# Nanobody substitutions at an acidic helix of a DUF4258 protein

A helical glutamate, paired with a lysine from the binder, was the most distinctive residue of the site examined on this bacterial DUF4258 domain-containing protein. All structures and binding effects described here were computed, and none was measured.

Target sequence: MLTVNSQNNLPIRLTEERWQHITKRHPEMITQQAEVLETVSAPETIQAGDSGELLAVRFYPQTPLTSKFLVVAYREVTADDGFILTAYFTNRPSTRRVTLWTQ

Starting nanobody (VHH) sequence: EVQLVESGGGLVQPGRSLTLSCAASGFIISTRMMGWYRQAPGKQRELVAAILRRAIIYADSVKGRFTISRDNAKNSIYLQMNSLRPEDTALYYCAAKPRGGENTYWGQGTQVTVSS

Here is the predicted structure of the unmutated complex.
Amino acid sequence: MLTVNSQNNLPIRLTEERWQHITKRHPEMITQQAEVLETVSAPETIQAGDSGELLAVRFYPQTPLTSKFLVVAYREVTADDGFILTAYFTNRPSTRRVTLWTQ
Amino acid sequence: EVQLVESGGGLVQPGRSLTLSCAASGFIISTRMMGWYRQAPGKQRELVAAILRRAIIYADSVKGRFTISRDNAKNSIYLQMNSLRPEDTALYYCAAKPRGGENTYWGQGTQVTVSS
């Protein structure tokens, strides 16, 4: 299990189960675990998700899919607990979601 | 060209310490993602420790025993491995992504064997 602090300095866990889920759904993520953790800990923007989750977004100049933005969905459950839900690359972060924080 | 050269592996008894070194050339490490990975026989390669932009991370299995560090003047990273256990036995790789999001650059690995 891996843990980083979010931009709000809350601990966010990446469990083995969630990582297996992410890589099964998005096989290109297999080599990007460190980037997922970097994006949670040092996002460029944070957007509101549809169901109360947070979407940390960071640009990467090269990716396995030519998509360049990494989006990591996570929850801040308590002041001492949070977890990563999923992660994916896109070339178009949402333009309709509320931006909660920007670098 | 990017090169990573690991050193410092060996055979040690349980409870002892080793320091691994990784010298980088072909890029400046000072602001880059750098990390240590390991692969035990019959297992997938796993992240052990990484230096990210605003965080240092450790696998839970090594927290409190291992310390990653960076020396920008020597363009090198290190892994201080204390209280070694037989389950730490693996081939240890230095890894870099000079720009992030790209394919990982790997060293050739250095073997660590913890056995009585």
């Amino acid at each position: 299990m891996l843990t980083v602090n979010s931009q709000n300095n809350l601990p966010i866990r990446l469990t083995e189960e969630r990582w297996q889920h992410i890589t099964k759904r998005h096989p290109e993520m297999i080599t990007q675990q460190a980037e997922v953790l970097e994006t949670v800990s040092a996002p460029e923007t944070i957007q509101a998700g549809d169901s109360g989750e947070l979407l940390a977004v960071r640009f990467y100049p090269q990716t396995p899919l030519t998509s360049k933005f990494l989006v990591v969905a996570y929850r801040e459950v308590t002041a001492d607990d949070g977890f990563i839900l999923t992660a994916y690359f896109t070339n178009r972060p949402s333009t309709r979601r509320v931006t909660l924080w920007t670098q | 060209e990017v090169q990573l050269v690991e050193s410092g592996g060996g055979l040690v008894q349980p409870g002892r310490s080793l320091t691994l070194s990784c010298a980088a050339s072909g890029f400046i490490i000072s602001t880059r993602m750098m990390g240590w990975y390991r692969q035990a026989p019959g297992k997938q390669r796993e992240l052990v420790a990484a230096i990210l932009r605003r965080a240092i991370i450790y696998a839970d299995s090594v927290k409190g025993r291992f310390t990653i560090s960076r020396d920008n003047a020597k363009n090198s990273i290190y892994l201080q491995m204390n209280s070694l256990r037989p389950e730490d036995t693996a081939l240890y790789y230095c890894a870099a992504k000079p720009r992030g999001g790209e394919n990982t650059y790997w060293g050739q690995g250095t073997q660590v064997t913890v056995s009585s």

Numbering ran sequentially along each chain, without an antibody scheme. That glutamate, target E35, formed a salt bridge with K97 in the binder's CDR3 and lay against M33 in CDR1. In CDR2, R53 paired with target E38, L52 rested on target L37 and E38, and I57 met target V4 and L37. Framework residues L47 and D60 engaged the target's N-terminus. Each mutant was compared with its parent sequence, the best design at that point.

## 1. M33->V and R99->S

M33->V and R99->S, applied to the starting nanobody, yielded a binder predicted to be looser. Binder M33 had rested against target E35, whereas R99 had no consistent partner. The mutant could not be placed reliably on the target, and this comparison did not separate the substitutions. The parent sequence was retained.

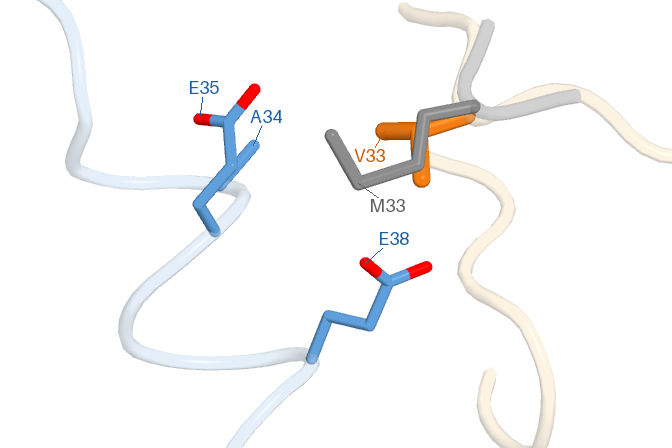
M33->V beside target A34, E35 and E38, with the old side chain in gray, the new one in orange and target residues in blue. Each close-up shows one of several predicted models, with close polar atoms joined by dashes; some don't hold up in repeat predictions, and the text doesn't count them.

## 2. M33->L, K97->R and E102->G

For the mutant carrying M33->L, K97->R and E102->G, predicted binding deteriorated sharply, and it was discarded. Binder M33 and K97 had both contacted target E35, with K97 also hydrogen-bonding to the backbone of target T31, while E102 only grazed the surface. Arginine preserved the charge, but its broader tip may have fitted poorly. No dependable complex emerged to test this.

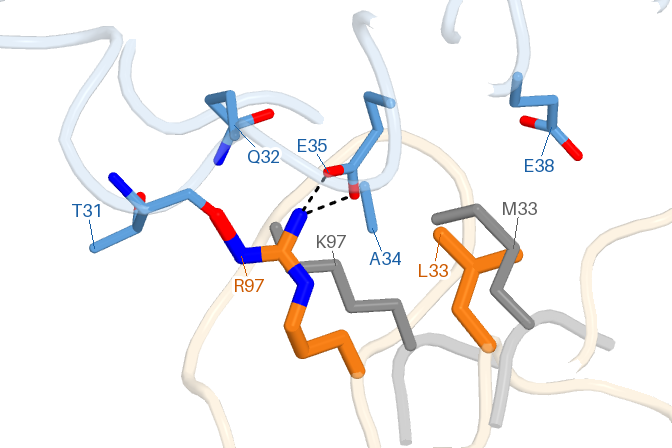
K97->R and M33->L with target T31, Q32, A34, E35 and E38.

## 3. I57->A, Y58->L and G101->L

With I57->A, Y58->L and G101->L, the binder's modelled hold became far looser, and the parent sequence stood. Binder I57 had made hydrophobic contact with target V4 and L37, Y58 had brushed L2, and G101 had skirted Q32, E35 and the loop around Q62. Lost nonpolar surface or a crowded CDR3 could each have contributed, although the new arrangement remained uncertain.

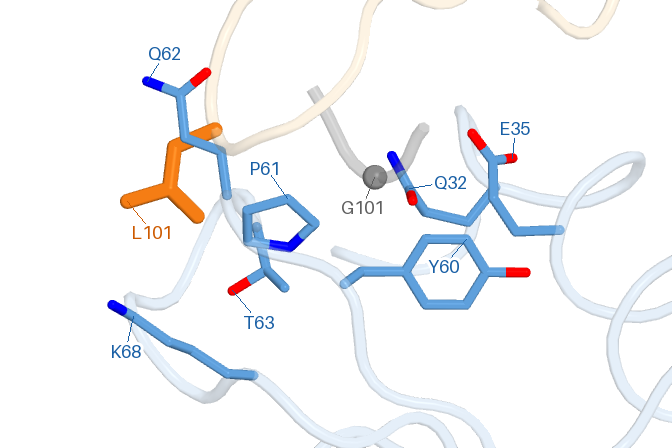
G101->L, overlaid on the parent's pose, near target Q32, E35, Y60 and Q62.

## 4. G100->L

Were the binder to take on G100->L, the expected result would be weaker binding, so glycine was kept. It had lightly touched target Q62, and leucine's contacts could not be established. Because this substitution stood alone, it suggested that the loop benefited from glycine's small size or backbone freedom.

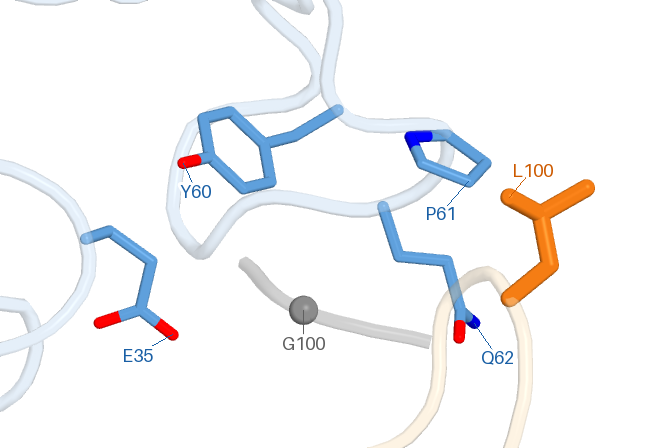
G100->L, superimposed on the parent's pose, with target E35, Y60, P61 and Q62.

## 5. K97->Y and G101->L

The computed effect of K97->Y and G101->L on binding was strongly negative, and neither was adopted. Tyrosine lacked the positive charge with which binder K97 had paired with target E35. That offered a plausible cause, but leucine also added bulk close to the target, and no trustworthy binding geometry was obtained.

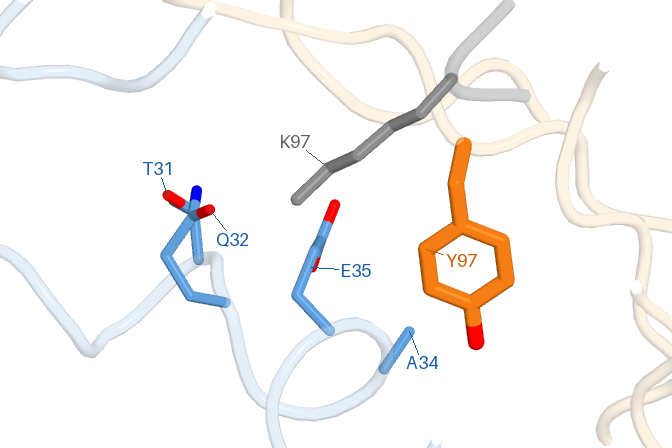
K97->Y beside target T31, Q32, A34 and E35.

## 6. G100->H

G100->H was predicted to be detrimental relative to the parent sequence and was dropped. Histidine replaced the glycine bordering target Q62, leaving the binder's placement unresolved. A polar ring had now fared like nonpolar leucine, which pointed to size or backbone conformation more than polarity.

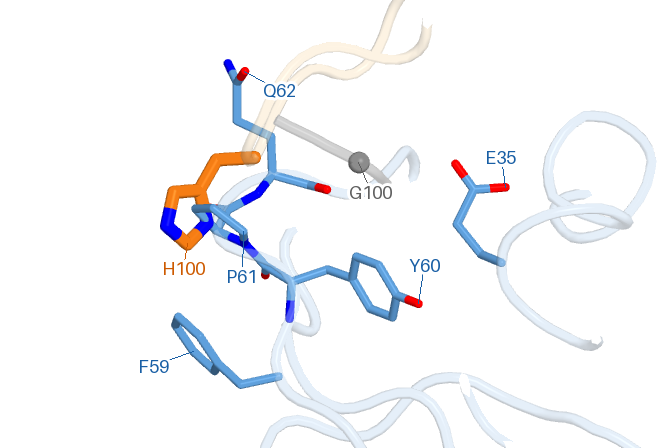
G100->H, laid onto the parent's pose, with target E35 and F59 through Q62.

## 7. I28->T, R99->S and E102->G

Together, I28->T, R99->S and E102->G yielded a binder predicted to be tighter, which became the parent sequence. Binder E102 had only skimmed target Q32 and Q62, whereas G102 formed a hydrogen bond with Q62, backbone to backbone. Positions 28 and 99 had no persistent contact before or after. Glycine may have eased the loop's approach while removing a negative charge near an acidic surface, but its contribution was not isolated.

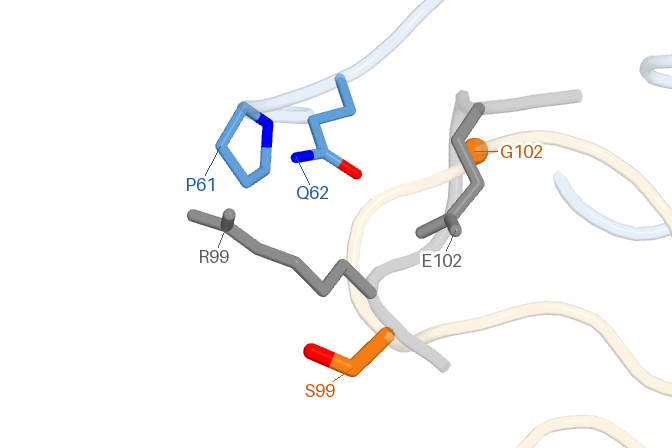
E102->G and R99->S with target P61 and Q62.

## 8. R54->L and I57->L

For the R54->L and I57->L mutant, modelled binding deteriorated greatly, and the pair was rejected. Binder R54 had rested on target A42, which L54 scarcely reached. L57 kept target L37 but lost V4, suggesting that isoleucine's branching suited this hydrophobic patch. Binder L52 also lost target L37, and R53 no longer lay against target R58, although D60 gained a hydrogen bond to target T3.

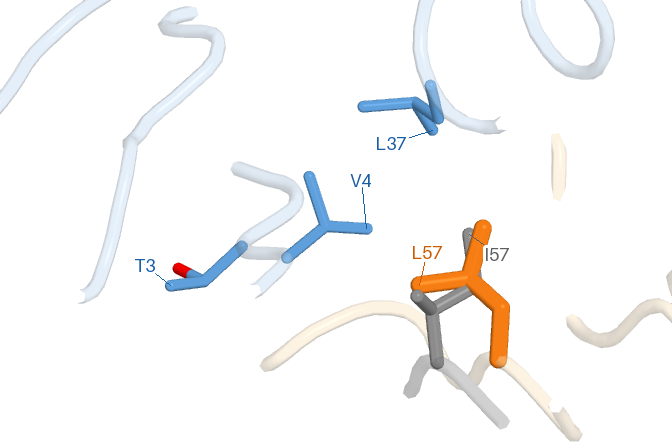
I57->L beside target T3, V4 and L37.

## 9. R54->Y, I57->L and A59->V

After R54->Y, I57->L and A59->V, the predicted hold on the target was much looser, so the parent sequence remained. Besides again altering the partners of target A42, V4 and L37, this mutant enlarged binder A59, which had grazed target M1 and L2. Its complex was too uncertain to reveal a cause.

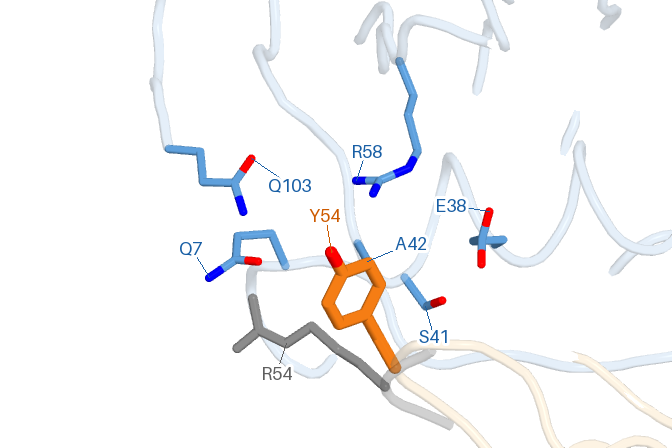
R54->Y, overlaid on the parent's pose, near target E38, S41, A42 and R58.

## 10. M33->V

Were the binder to take on M33->V alone, the computed result would be reduced binding, and it was not kept. Methionine had lain across target A34, E35 and E38, while valine made only glancing contact with E35. Elsewhere, binder R54 came close to the similarly charged target R58. Valine apparently gave up helix contact without adequate compensation, despite gains such as binder L52 reaching target A34.

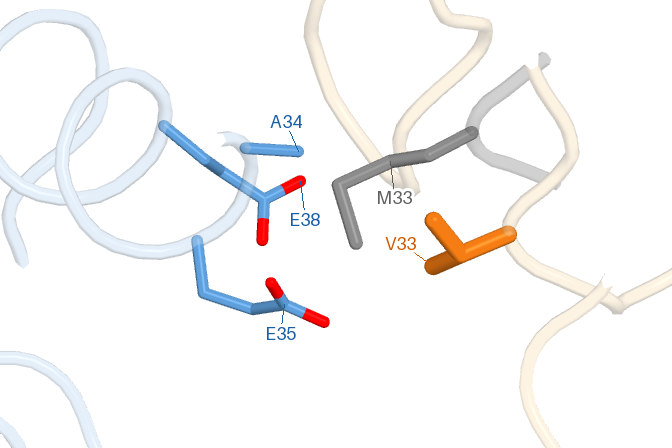
M33->V with target A34, E35 and E38.

## 11. P98->K

The predicted effect of P98->K on binding was positive, and this mutant became the parent sequence. Neither residue contacted the target consistently, so contacts did not explain the gain. Removing proline's backbone constraint may have helped the neighbouring CDR3 residues settle.

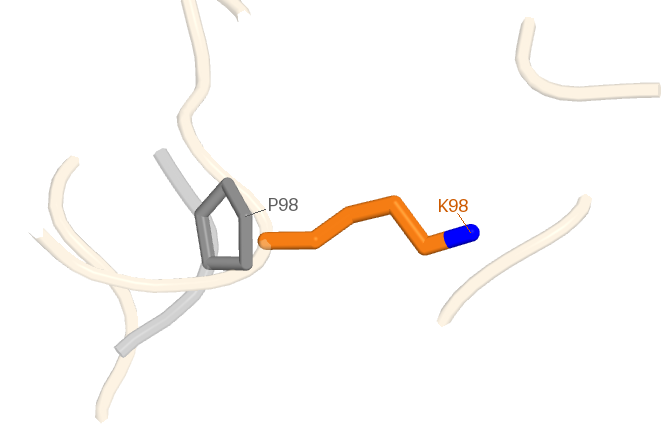
P98->K, with no target residue near enough to be drawn.

## 12. A55->V and G100->Y

A55->V with G100->Y was expected to be highly detrimental and was set aside. Binder position 55 remained marginal, but Y100 replaced glycine's faint contacts by lying against target E38 and Y60 and forming a backbone hydrogen bond with Q62. Meanwhile, binder M33 and R53 lost their close fit against E38, and L52 left target L37. Tyrosine may have won its contacts at the expense of existing ones, consistent with the earlier losses on replacing G100.

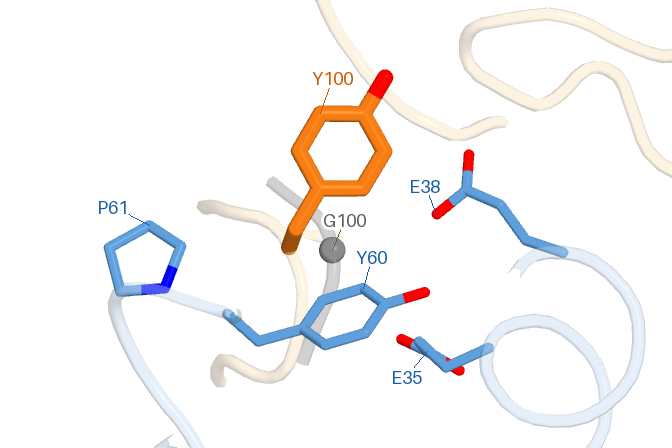
G100->Y beside target E35, E38, Y60 and P61.

## 13. A55->Y, A59->M and G101->N

A55->Y, A59->M and G101->N yielded a far looser binder in the predictions, and none was carried forward. In this parent, the backbone of binder G101 hydrogen-bonded to target Q32 and E35, while both alanines only brushed the target. Every substitution added bulk, making crowding plausible, but no reliable structure confirmed it.

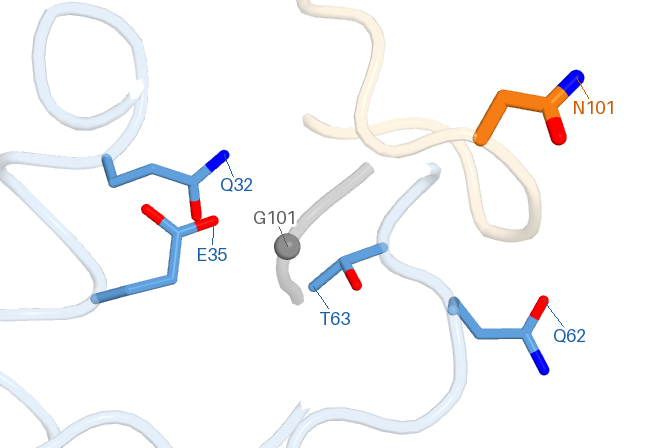
G101->N, superimposed on the parent's pose, with target Q32, E35, Q62 and T63.

## 14. L52->N and S99->V

For L52->N with S99->V, computed binding deteriorated severely, and the parent sequence was kept. Binder L52 had covered target L37 and E38, whereas asparagine offered a hydrogen bond to E38. Binder position 99 moved from target Q62 to P61. The salt bridge to E38 passed from binder R53 to R54, which also approached the positive target R58. The new polar contact may have been a poor exchange for nonpolar coverage, although valine could have shared responsibility.

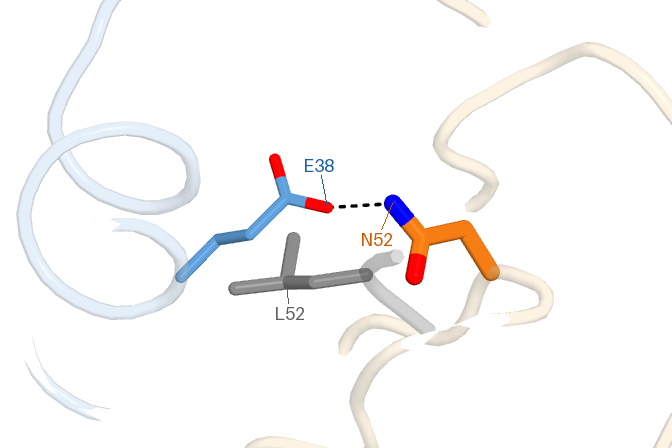
L52->N beside target E38, with the parent laid onto the mutant's pose.

## 15. R53->Y, I57->Y and Y58->E

With R53->Y, I57->Y and Y58->E, the modelled hold was far looser, and the mutant was discarded. Binder R53 had formed a salt bridge with target E38, I57 had rested on V4, and Y58 had skimmed L2. The substitutions removed that charge pair and introduced bulk and negative charge beside hydrophobic residues. Without a credible complex, any of these remained a possible cause.

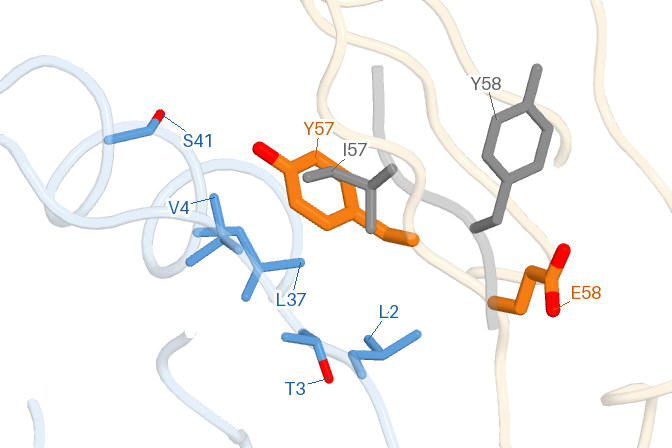
I57->Y and Y58->E with target L2, T3, V4, L37 and S41.

## 16. R32->Y and M33->A

Were the binder to take on R32->Y and M33->A, the predicted result would be improved binding, and both were adopted. Binder position 32 had no stable contact either way, and A33 merely grazed target E35 where methionine had spanned A34, E35 and E38. However, the binder shifted. Its L52 exchanged target L37 for A34 and E35, and the R54 backbone hydrogen-bonded to target E38, while R53 lost its salt bridge. Alanine may have allowed a repositioning that branched valine did not, but a contribution from Y32 could not be excluded.

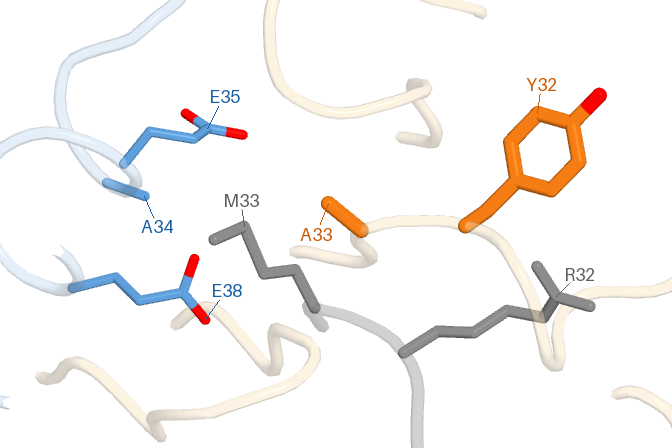
M33->A and R32->Y with target A34, E35 and E38.

## The resulting design and the target's preferences

Mutant 16 was the best design overall and was predicted to bind far better than the start, with a confidently modelled interface. It carried I28->T, R32->Y, M33->A, P98->K, R99->S and E102->G.

Final sequence: EVQLVESGGGLVQPGRSLTLSCAASGFTISTYAMGWYRQAPGKQRELVAAILRRAIIYADSVKGRFTISRDNAKNSIYLQMNSLRPEDTALYYCAAKKSGGGNTYWGQGTQVTVSS

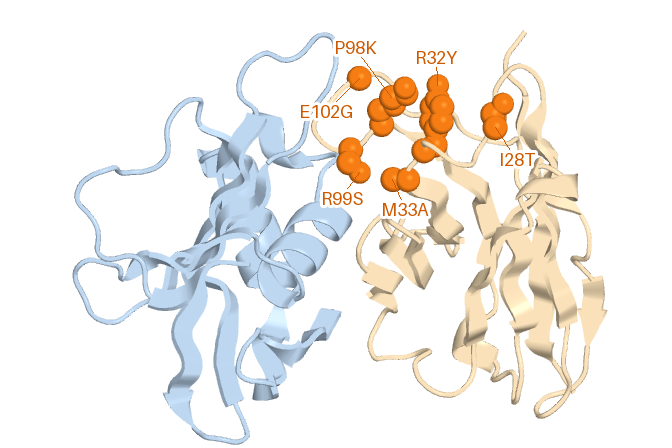
The whole final complex, with the target in pale blue, the binder in pale orange and side chains differing from the start as orange spheres.

The predictions favored a binder that met the acidic helix with both polar and nonpolar groups. Binder K97 paired with target E35 and bonded to the T31 backbone, while the small, polar S99 hydrogen-bonded to E35 and lay against target Y60. Aliphatic residues supplied the cover, with binder L52 on target A34, E35 and E38, I57 on L37, and L47 on L2 and A34. The backbones of binder R53 and R54 engaged target E38, and D60 held target M1 through T3. L47 and D60 were never varied, and positions 52, 53, 54, 57 and 97 changed only in combinations, so the case for keeping their side chains remained an inference.

The predictions also favored glycine at binder positions 100 to 102, most clearly at 100, along with lysine over proline at 98 and alanine at 33 when accompanied by Y32. They disfavored valine at 33, bulky residues at 100, and combinations that enlarged A55, A59 or G101 or replaced L52, I57 or K97.